Biochemist: The starting design is a 68-residue minibinder: SLFELLREGNYEEAFPLFKEFFIKHVGKEEFDEFVDEVIDDADDDDGEDAILEAMPKYAYSLYEFLNQ

Its target is a nucleotidyltransferase domain-containing protein from Archaeoglobus sp.: MTTDVRAHTVDESEREKIVKKLTEVLRGKEEVIFAYLHGSFLTGNFRDVDVAVYLTESKDVSYELNLEVELKEILKLPVDVRILNSAPLSFRFNVIKNGLILFSRDERARSEFESKTISEYHDFAYFRKRYRREALGI

The predicted pose of the binder on its target:
Amino acid sequence: MTTDVRAHTVDESEREKIVKKLTEVLRGKEEVIFAYLHGSFLTGNFRDVDVAVYLTESKDVSYELNLEVELKEILKLPVDVRILNSAPLSFRFNVIKNGLILFSRDERARSEFESKTISEYHDFAYFRKRYRREALGI
Amino acid sequence: SLFELLREGNYEEAFPLFKEFFIKHVGKEEFDEFVDEVIDDADDDDGEDAILEAMPKYAYSLYEFLNQ
């Protein structure tokens, strides 16, 4: 089978070990300012471990792919990596709202990122509500 | 460019660029919700035509919002 769509489940002890190891690896990367764990790993069965990272400077998709390979080899689980710096608004907001902070080496930068994302999301929600009323009549 | 195509009335050609623009800045889930709402609001119209008719106003409004 060329694609593994199998959902995974782990008990709480295994979950804590995965989180600790992931945190250690990511904290060792100087370019990673802060990182979140998100997605279904936090809530139950999961297809992969979803990680979001905020970097000192934006990087291309090759960074995500290389880090995914490294983390998969270390954790022995599929890993999905997304860079937060230029991610879509709704993705950033969902990570902030529903994610678990793994670590941060600059809490001021993280607070500013979260505040800006929340403000942008709130403004978008207001824009969407106005558009629906004025253009669609709902 | 997306807005050049919209200005020219080339809506069918503009749509893939509008989709890419929307998803890049906002997200795919929100784009799918926009499409669903427009299709649900359409009465006897083809849903595809309804989307193309709604696109220009939304695109200009979204652009304005993103550049505030």

How does the binder sit?

Structural biologist: It has no dependable placement. Every structure and outcome we discuss is computed, not measured. Residues I number up to 68 are the binder's, and higher numbers are the target's.

Biochemist: The first candidate has the swaps Glu20Gln and Phe34Trp. What happens?

Structural biologist: Neither old residue has contacts I can trust. The candidate outperforms the start in silico and becomes the baseline, the design on which further swaps are made. Trp34, on helix 3, rests against target Tyr131 and hydrogen-bonds to it, while Gln20 finds no lasting partner. Tryptophan's larger ring and added NH probably help, though neither swap is tested alone.

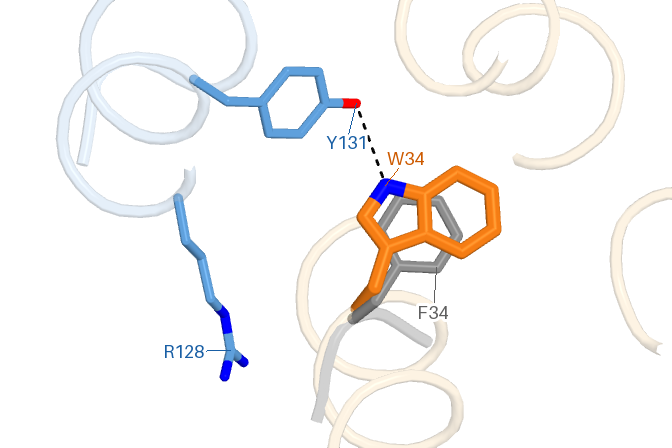
Phe34Trp beside target Arg128 and Tyr131, with the old side chain gray, the new one orange and target residues blue. Throughout, dashed lines are the polar contacts of just the one model drawn; some don't hold up in repeat predictions, and the text doesn't count them.

Biochemist: What about Lys24Leu with Glu30Lys?

Structural biologist: Lys24, on helix 2, grazes target Pro88. Glu30, on helix 3, lies against Phe124 and forms a salt bridge with Arg128. Predicted affinity falls sharply, and the binder's placement becomes uncertain. A positive lysine facing arginine is a plausible cause.

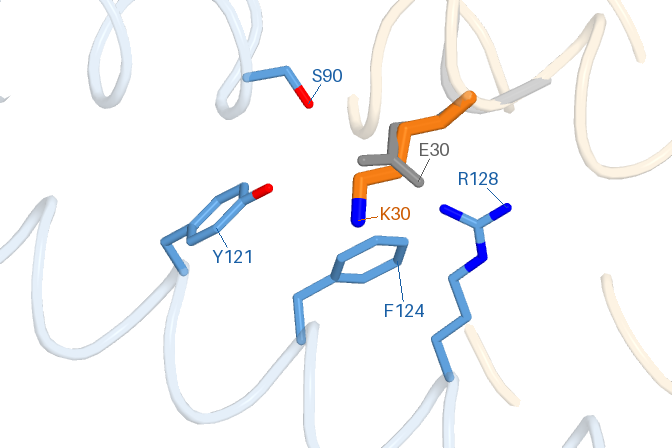
Glu30Lys laid onto the earlier pose, with target Ser90, Tyr121, Phe124 and Arg128.

Biochemist: And Glu37Asp with Tyr58Phe?

Structural biologist: Glu37, on helix 3, pairs with target Arg128 and Arg132 and touches Ile138. Tyr58, on helix 4, meets Phe127 and Tyr131. The pair is computed to be favorable and is kept. Asp37 retains both salt bridges and Phe58 both aromatic partners, while binder Phe22 gains Phe124 and Glu30 loses its bridge. A shorter acid or a less polar ring may fit better.

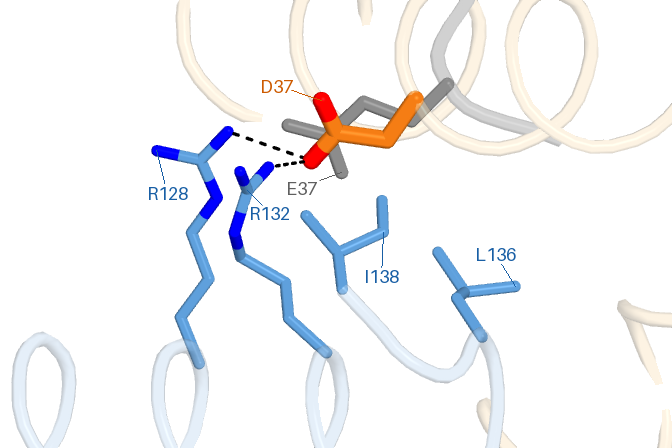
Glu37Asp among target Arg128, Arg132, Leu136 and Ile138.

Biochemist: How do Val26Ala and Glu33Ala fare?

Structural biologist: Val26, ending helix 2, hydrogen-bonds through its backbone to target Leu89 and Ser90 and leans on Phe124. Glu33, on helix 3, lies along Arg128 in a salt bridge. This candidate is far inferior by the score. No reliable pose remains, perhaps because two alanines supply too little contact surface.

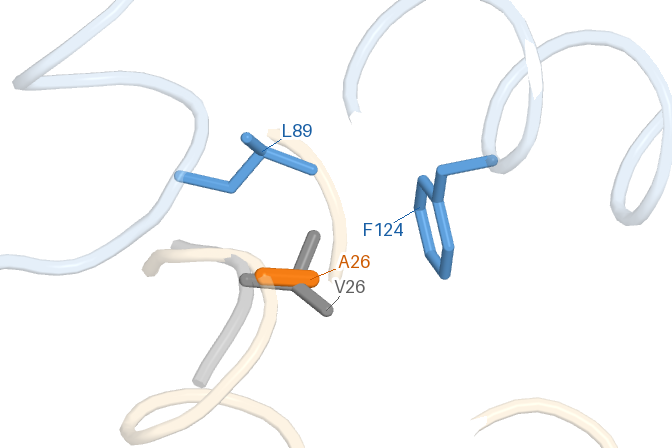
Val26Ala beside target Leu89 and Phe124.

Biochemist: What do His25Lys and Val26Ile do?

Structural biologist: His25 shares a backbone hydrogen bond with target Leu89, and Val26 sits as before. Predicted affinity rises, so both swaps join the baseline. The backbone bonds persist, and Ile26 now packs against Leu89 as well as Phe124, although binder Phe22 slips off Phe124. Isoleucine's extra carbon probably fills space there.

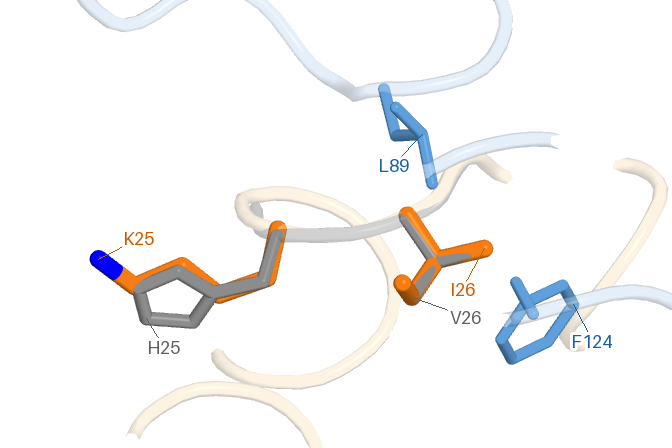
Val26Ile and His25Lys with target Leu89 and Phe124.

Biochemist: Then Glu33Gln with Gln68Phe?

Structural biologist: Glu33 has its bridge to target Arg128, and the terminal Gln68 skims Asp123. The candidate underperforms badly in silico. Gln33 still lies on Arg128 without the charge pairing, and Phe68 has no stable contact. The lost charge or an exposed ring could contribute, but I cannot separate them.

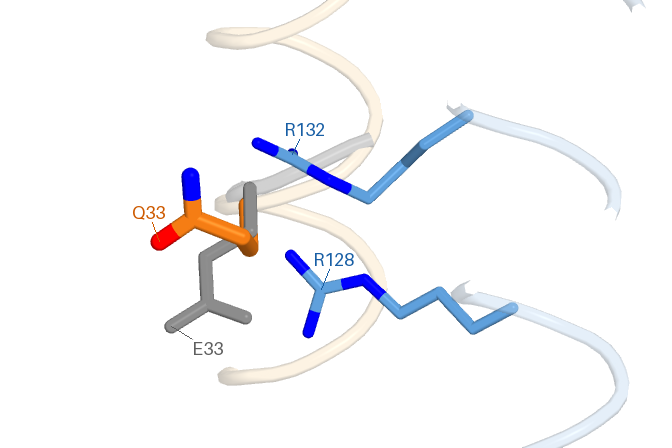
Glu33Gln near target Arg128 and Arg132.

Biochemist: What comes of Asp41Ala and Ser61Gln?

Structural biologist: Asp41, on helix 3, contacts target Leu136, and Ser61, on helix 4, contacts Phe127. The swaps are predicted to stabilize the complex and are carried forward. Both positions keep their partners, and binder Val38 now reaches Leu136 too. Removing a charge beside leucine plausibly helps, and glutamine may cover more of Phe127.

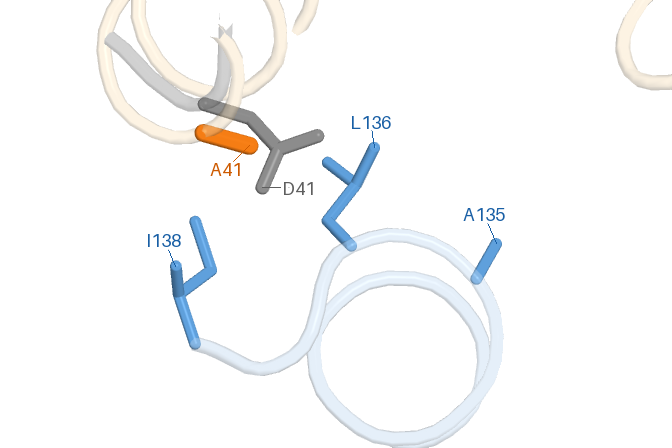
Asp41Ala beside target Ala135, Leu136 and Ile138.

Biochemist: How about Phe22His with Ala41Val?

Structural biologist: Phe22, on helix 2, only brushes target Phe124, and Ala41 rests on Leu136. This pair is computed to be strongly unfavorable. The binder shifts, neither new residue holds a contact, Glu30 loses a hydrogen bond to Ser90, and Asp37 loses its Arg128 bridge. Branched valine may suit this helix poorly, or histidine may disturb the binder's own packing.

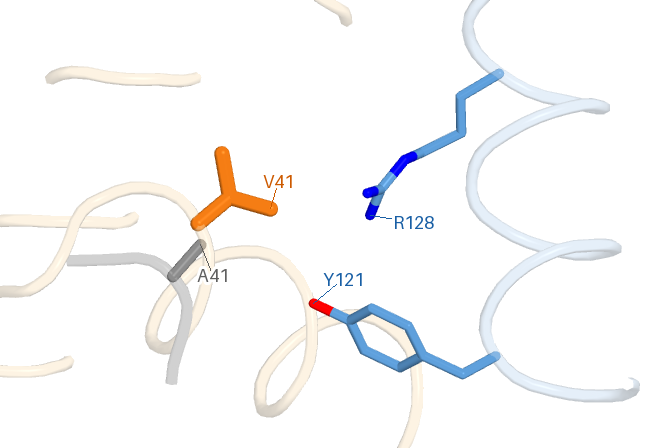
Ala41Val, with the old binder laid onto the new pose, and target Tyr121 and Arg128.

Biochemist: And Ile26Val with Ala54Leu?

Structural biologist: Ile26 lies against target Leu89 and Phe124, while Ala54, on helix 4, just reaches Tyr131. Predicted affinity falls steeply. Val26 gives up the Leu89 packing, Leu54 only grazes Tyr131 and Leu136, and Trp34 loses its hydrogen bond. The smaller valine may leave a gap while the larger leucine crowds Trp34.

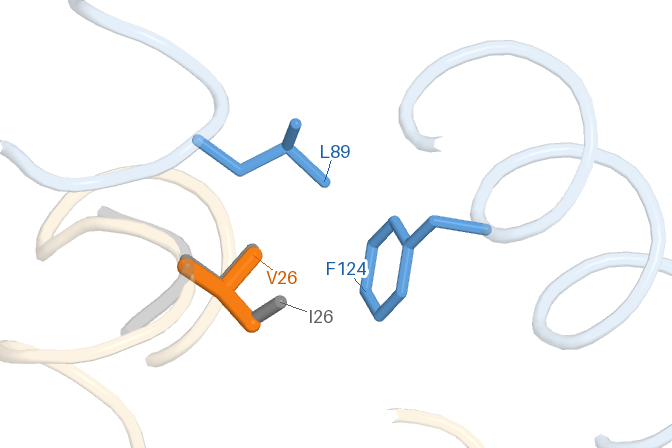
Ile26Val next to target Leu89 and Phe124.

Biochemist: What is predicted for Glu33Asp and Phe58Val?

Structural biologist: Glu33 lies along target Arg128, and Phe58 spans Phe127 and Tyr131. By the score, the result is much inferior. Asp33 keeps the salt bridge without the packing, and Asp37 no longer packs against Arg132. Val58 reaches only Tyr131. Binder Leu62 picks up Phe127, but probably cannot replace the ring.

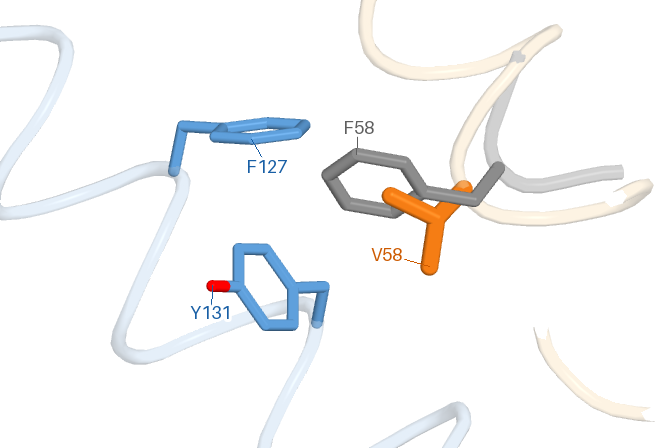
Phe58Val with target Phe127 and Tyr131.

Biochemist: Suppose the swaps are Glu30Asp and Leu62Met?

Structural biologist: Glu30 hydrogen-bonds to target Ser90 and rests on Phe124. Leu62, on helix 4, lightly touches Phe124 and Phe127. The pair is predicted to destabilize the complex greatly. Asp30 keeps Ser90 but loses Phe124. Met62 settles on Phe127 and Tyr131, Phe58 trades Phe127 for Leu136, and Ile26 loses a bond to Ser90. The new contacts seem to displace more useful ones.

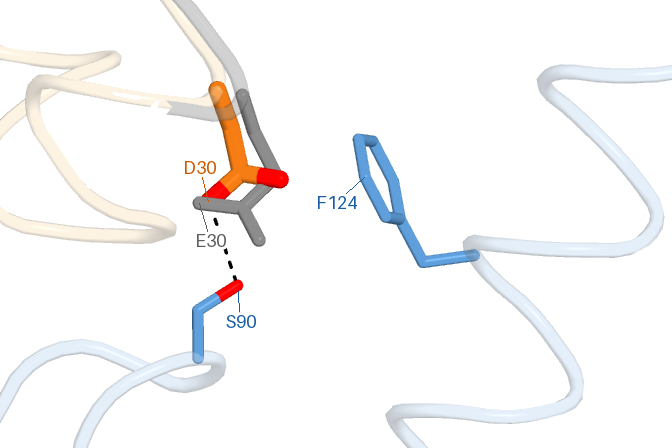
Glu30Asp beside target Ser90 and Phe124.

Biochemist: What of Ile26Ala with Leu62Val?

Structural biologist: Ile26 holds target Leu89, Ser90 and Phe124, while Leu62 is at the margin. In silico, the candidate underperforms heavily. Ala26 loses both the packing and the backbone bond with Leu89. Val62 gains Phe127 and binder Leu66 gains Phe124, which apparently does not compensate.

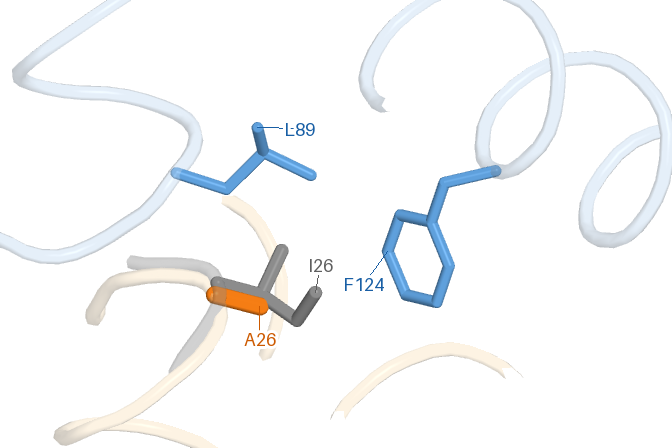
Ile26Ala with target Leu89 and Phe124.

Biochemist: And Lys25Leu with Ala41Tyr?

Structural biologist: Lys25 bonds to target Leu89 through its backbone, and Ala41 meets Leu136. Predicted affinity falls a long way. Both contacts survive, Glu30 switches from Ser90 to Arg128, and Leu62 gains Phe127, so the contacts offer no clear explanation.

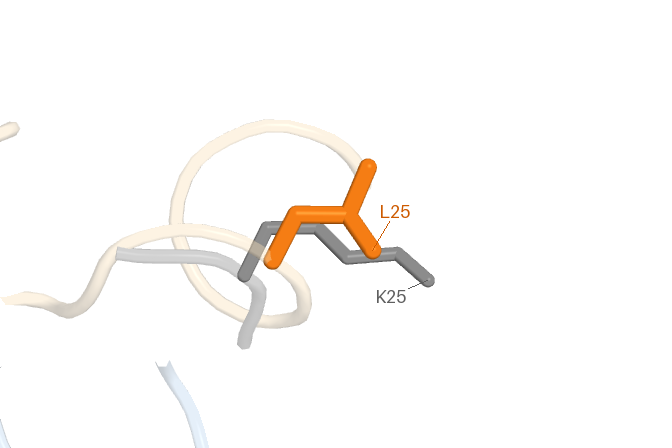
Lys25Leu, with no target residue near enough to draw.

Biochemist: How do Lys24Asn and Glu33Ile compare?

Structural biologist: Lys24 skims the target loop from Ser86 to Pro88, and Glu33 bridges to Arg128. Predicted affinity is about unchanged, and the baseline stays. Asn24 skims the same loop, and Ile33 hardly reaches Arg128. Asp37 loses its bridge to that arginine too, but Glu30 leaves Ser90 to form one, which may compensate. The Glu33 bridge therefore seems dispensable in some settings.

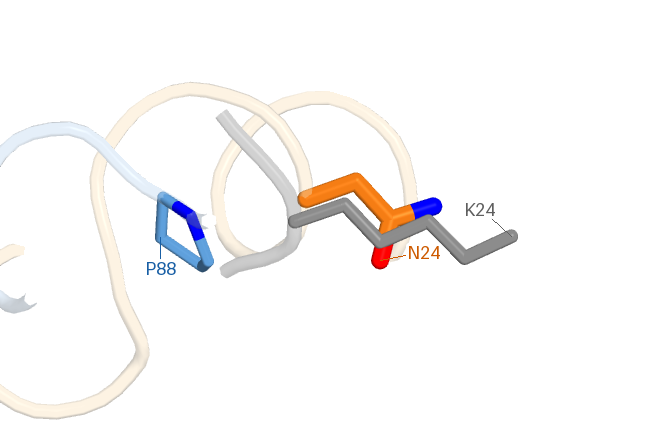
Lys24Asn near target Pro88.

Biochemist: What about Glu33Asp with Asp37Glu?

Structural biologist: Both old acids pair with target Arg128, and Asp37 also engages Arg132 and Ile138. The exchange is computed to be highly unfavorable. Asp33 scarcely touches Arg128, Glu37 keeps its bridges but loses Ile138, and Val38 leaves Leu136. Since charge is unchanged, side-chain length probably matters.

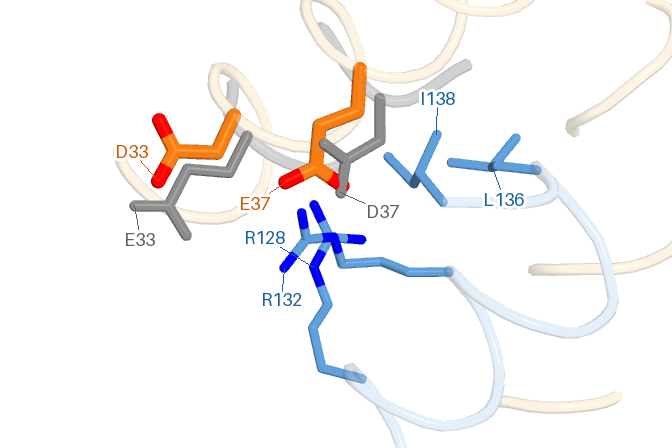
Asp37Glu and Glu33Asp among target Arg128, Arg132, Leu136 and Ile138.

Biochemist: And Lys25Val with Trp34Met?

Structural biologist: Lys25 has its backbone bond to target Leu89, and Trp34 packs and hydrogen-bonds with Tyr131. This candidate is far inferior by the score and has no trustworthy placement. Methionine lacks the ring and its NH, a likely cost, though valine may also strain helix 2.

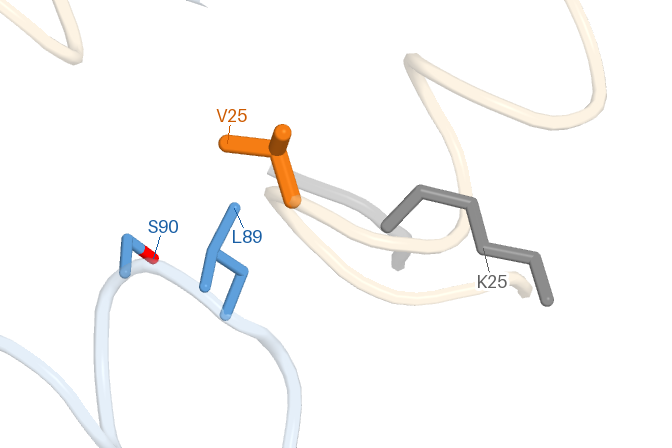
Lys25Val beside target Leu89 and Ser90.

Biochemist: What happens with Gly27Tyr and Glu30His?

Structural biologist: Gly27, in the loop between helices 2 and 3, brushes target Pro88 and Ser90. Glu30 contacts Ser90 and Phe124. The swaps are predicted to destabilize the complex severely, leaving the pose unresolved. The turn may need glycine's flexibility, or histidine may not reproduce glutamate's fit.

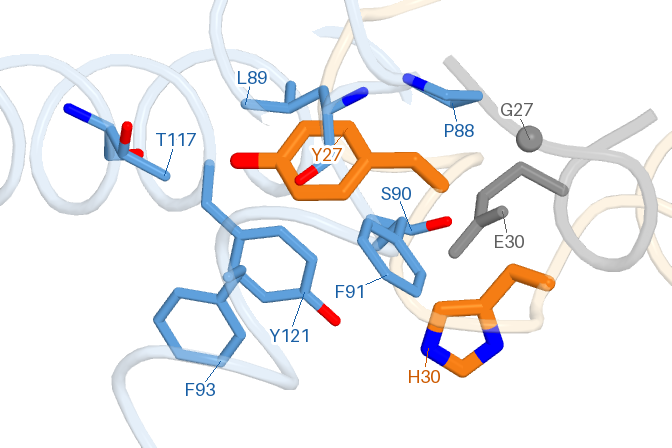
Glu30His and Gly27Tyr laid onto the earlier pose, with target residues including Pro88, Leu89, Ser90 and Tyr121.

Biochemist: Which design is best overall?

Structural biologist: The one carrying Glu20Gln, His25Lys, Val26Ile, Phe34Trp, Glu37Asp, Asp41Ala, Tyr58Phe and Ser61Gln. It is far superior to the start by the score, with a confidently predicted interface: SLFELLREGNYEEAFPLFKQFFIKKIGKEEFDEWVDDVIDAADDDDGEDAILEAMPKFAYQLYEFLNQ

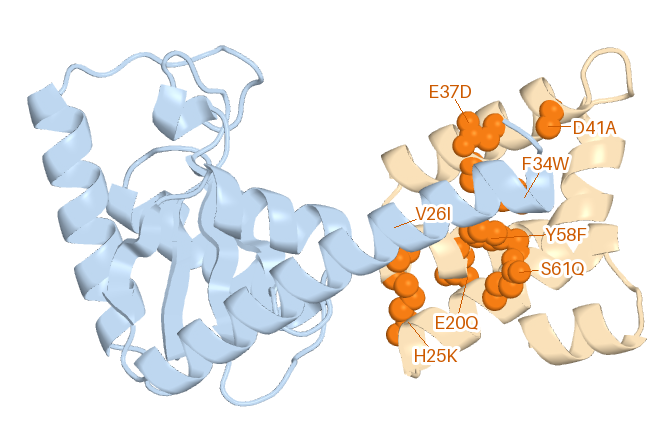
The final complex, with the target pale blue, the binder pale orange and side chains that differ from the start as orange spheres.

Biochemist: So what does this target want from a binder?

Structural biologist: The predictions favor nonpolar packing around a patch of paired charges, though swaps made in pairs leave individual roles inferred. The backbone of Lys25 and Ile26 bonds to the target's Leu89 and Ser90 stretch, with isoleucine reaching Leu89 and Phe124. Glu30 is long enough to serve both Ser90 and Phe124. Target Arg128 and Arg132 are met by acids, with Asp37 reaching both and Glu33 in support.

Trp34 gives target Tyr131 a ring and a hydrogen bond, and Phe58, Gln61 and Phe65 together cover the aromatic face of Phe124, Phe127 and Tyr131. Compact, nonpolar Val38 and Ala41 suit Leu136.

The predictions disfavor candidates that shrink position 26, replace Glu30, remove the rings at 34 or 58, or add bulk at 27, 41 or 54. They also caution against assuming that aspartate and glutamate are interchangeable on this surface.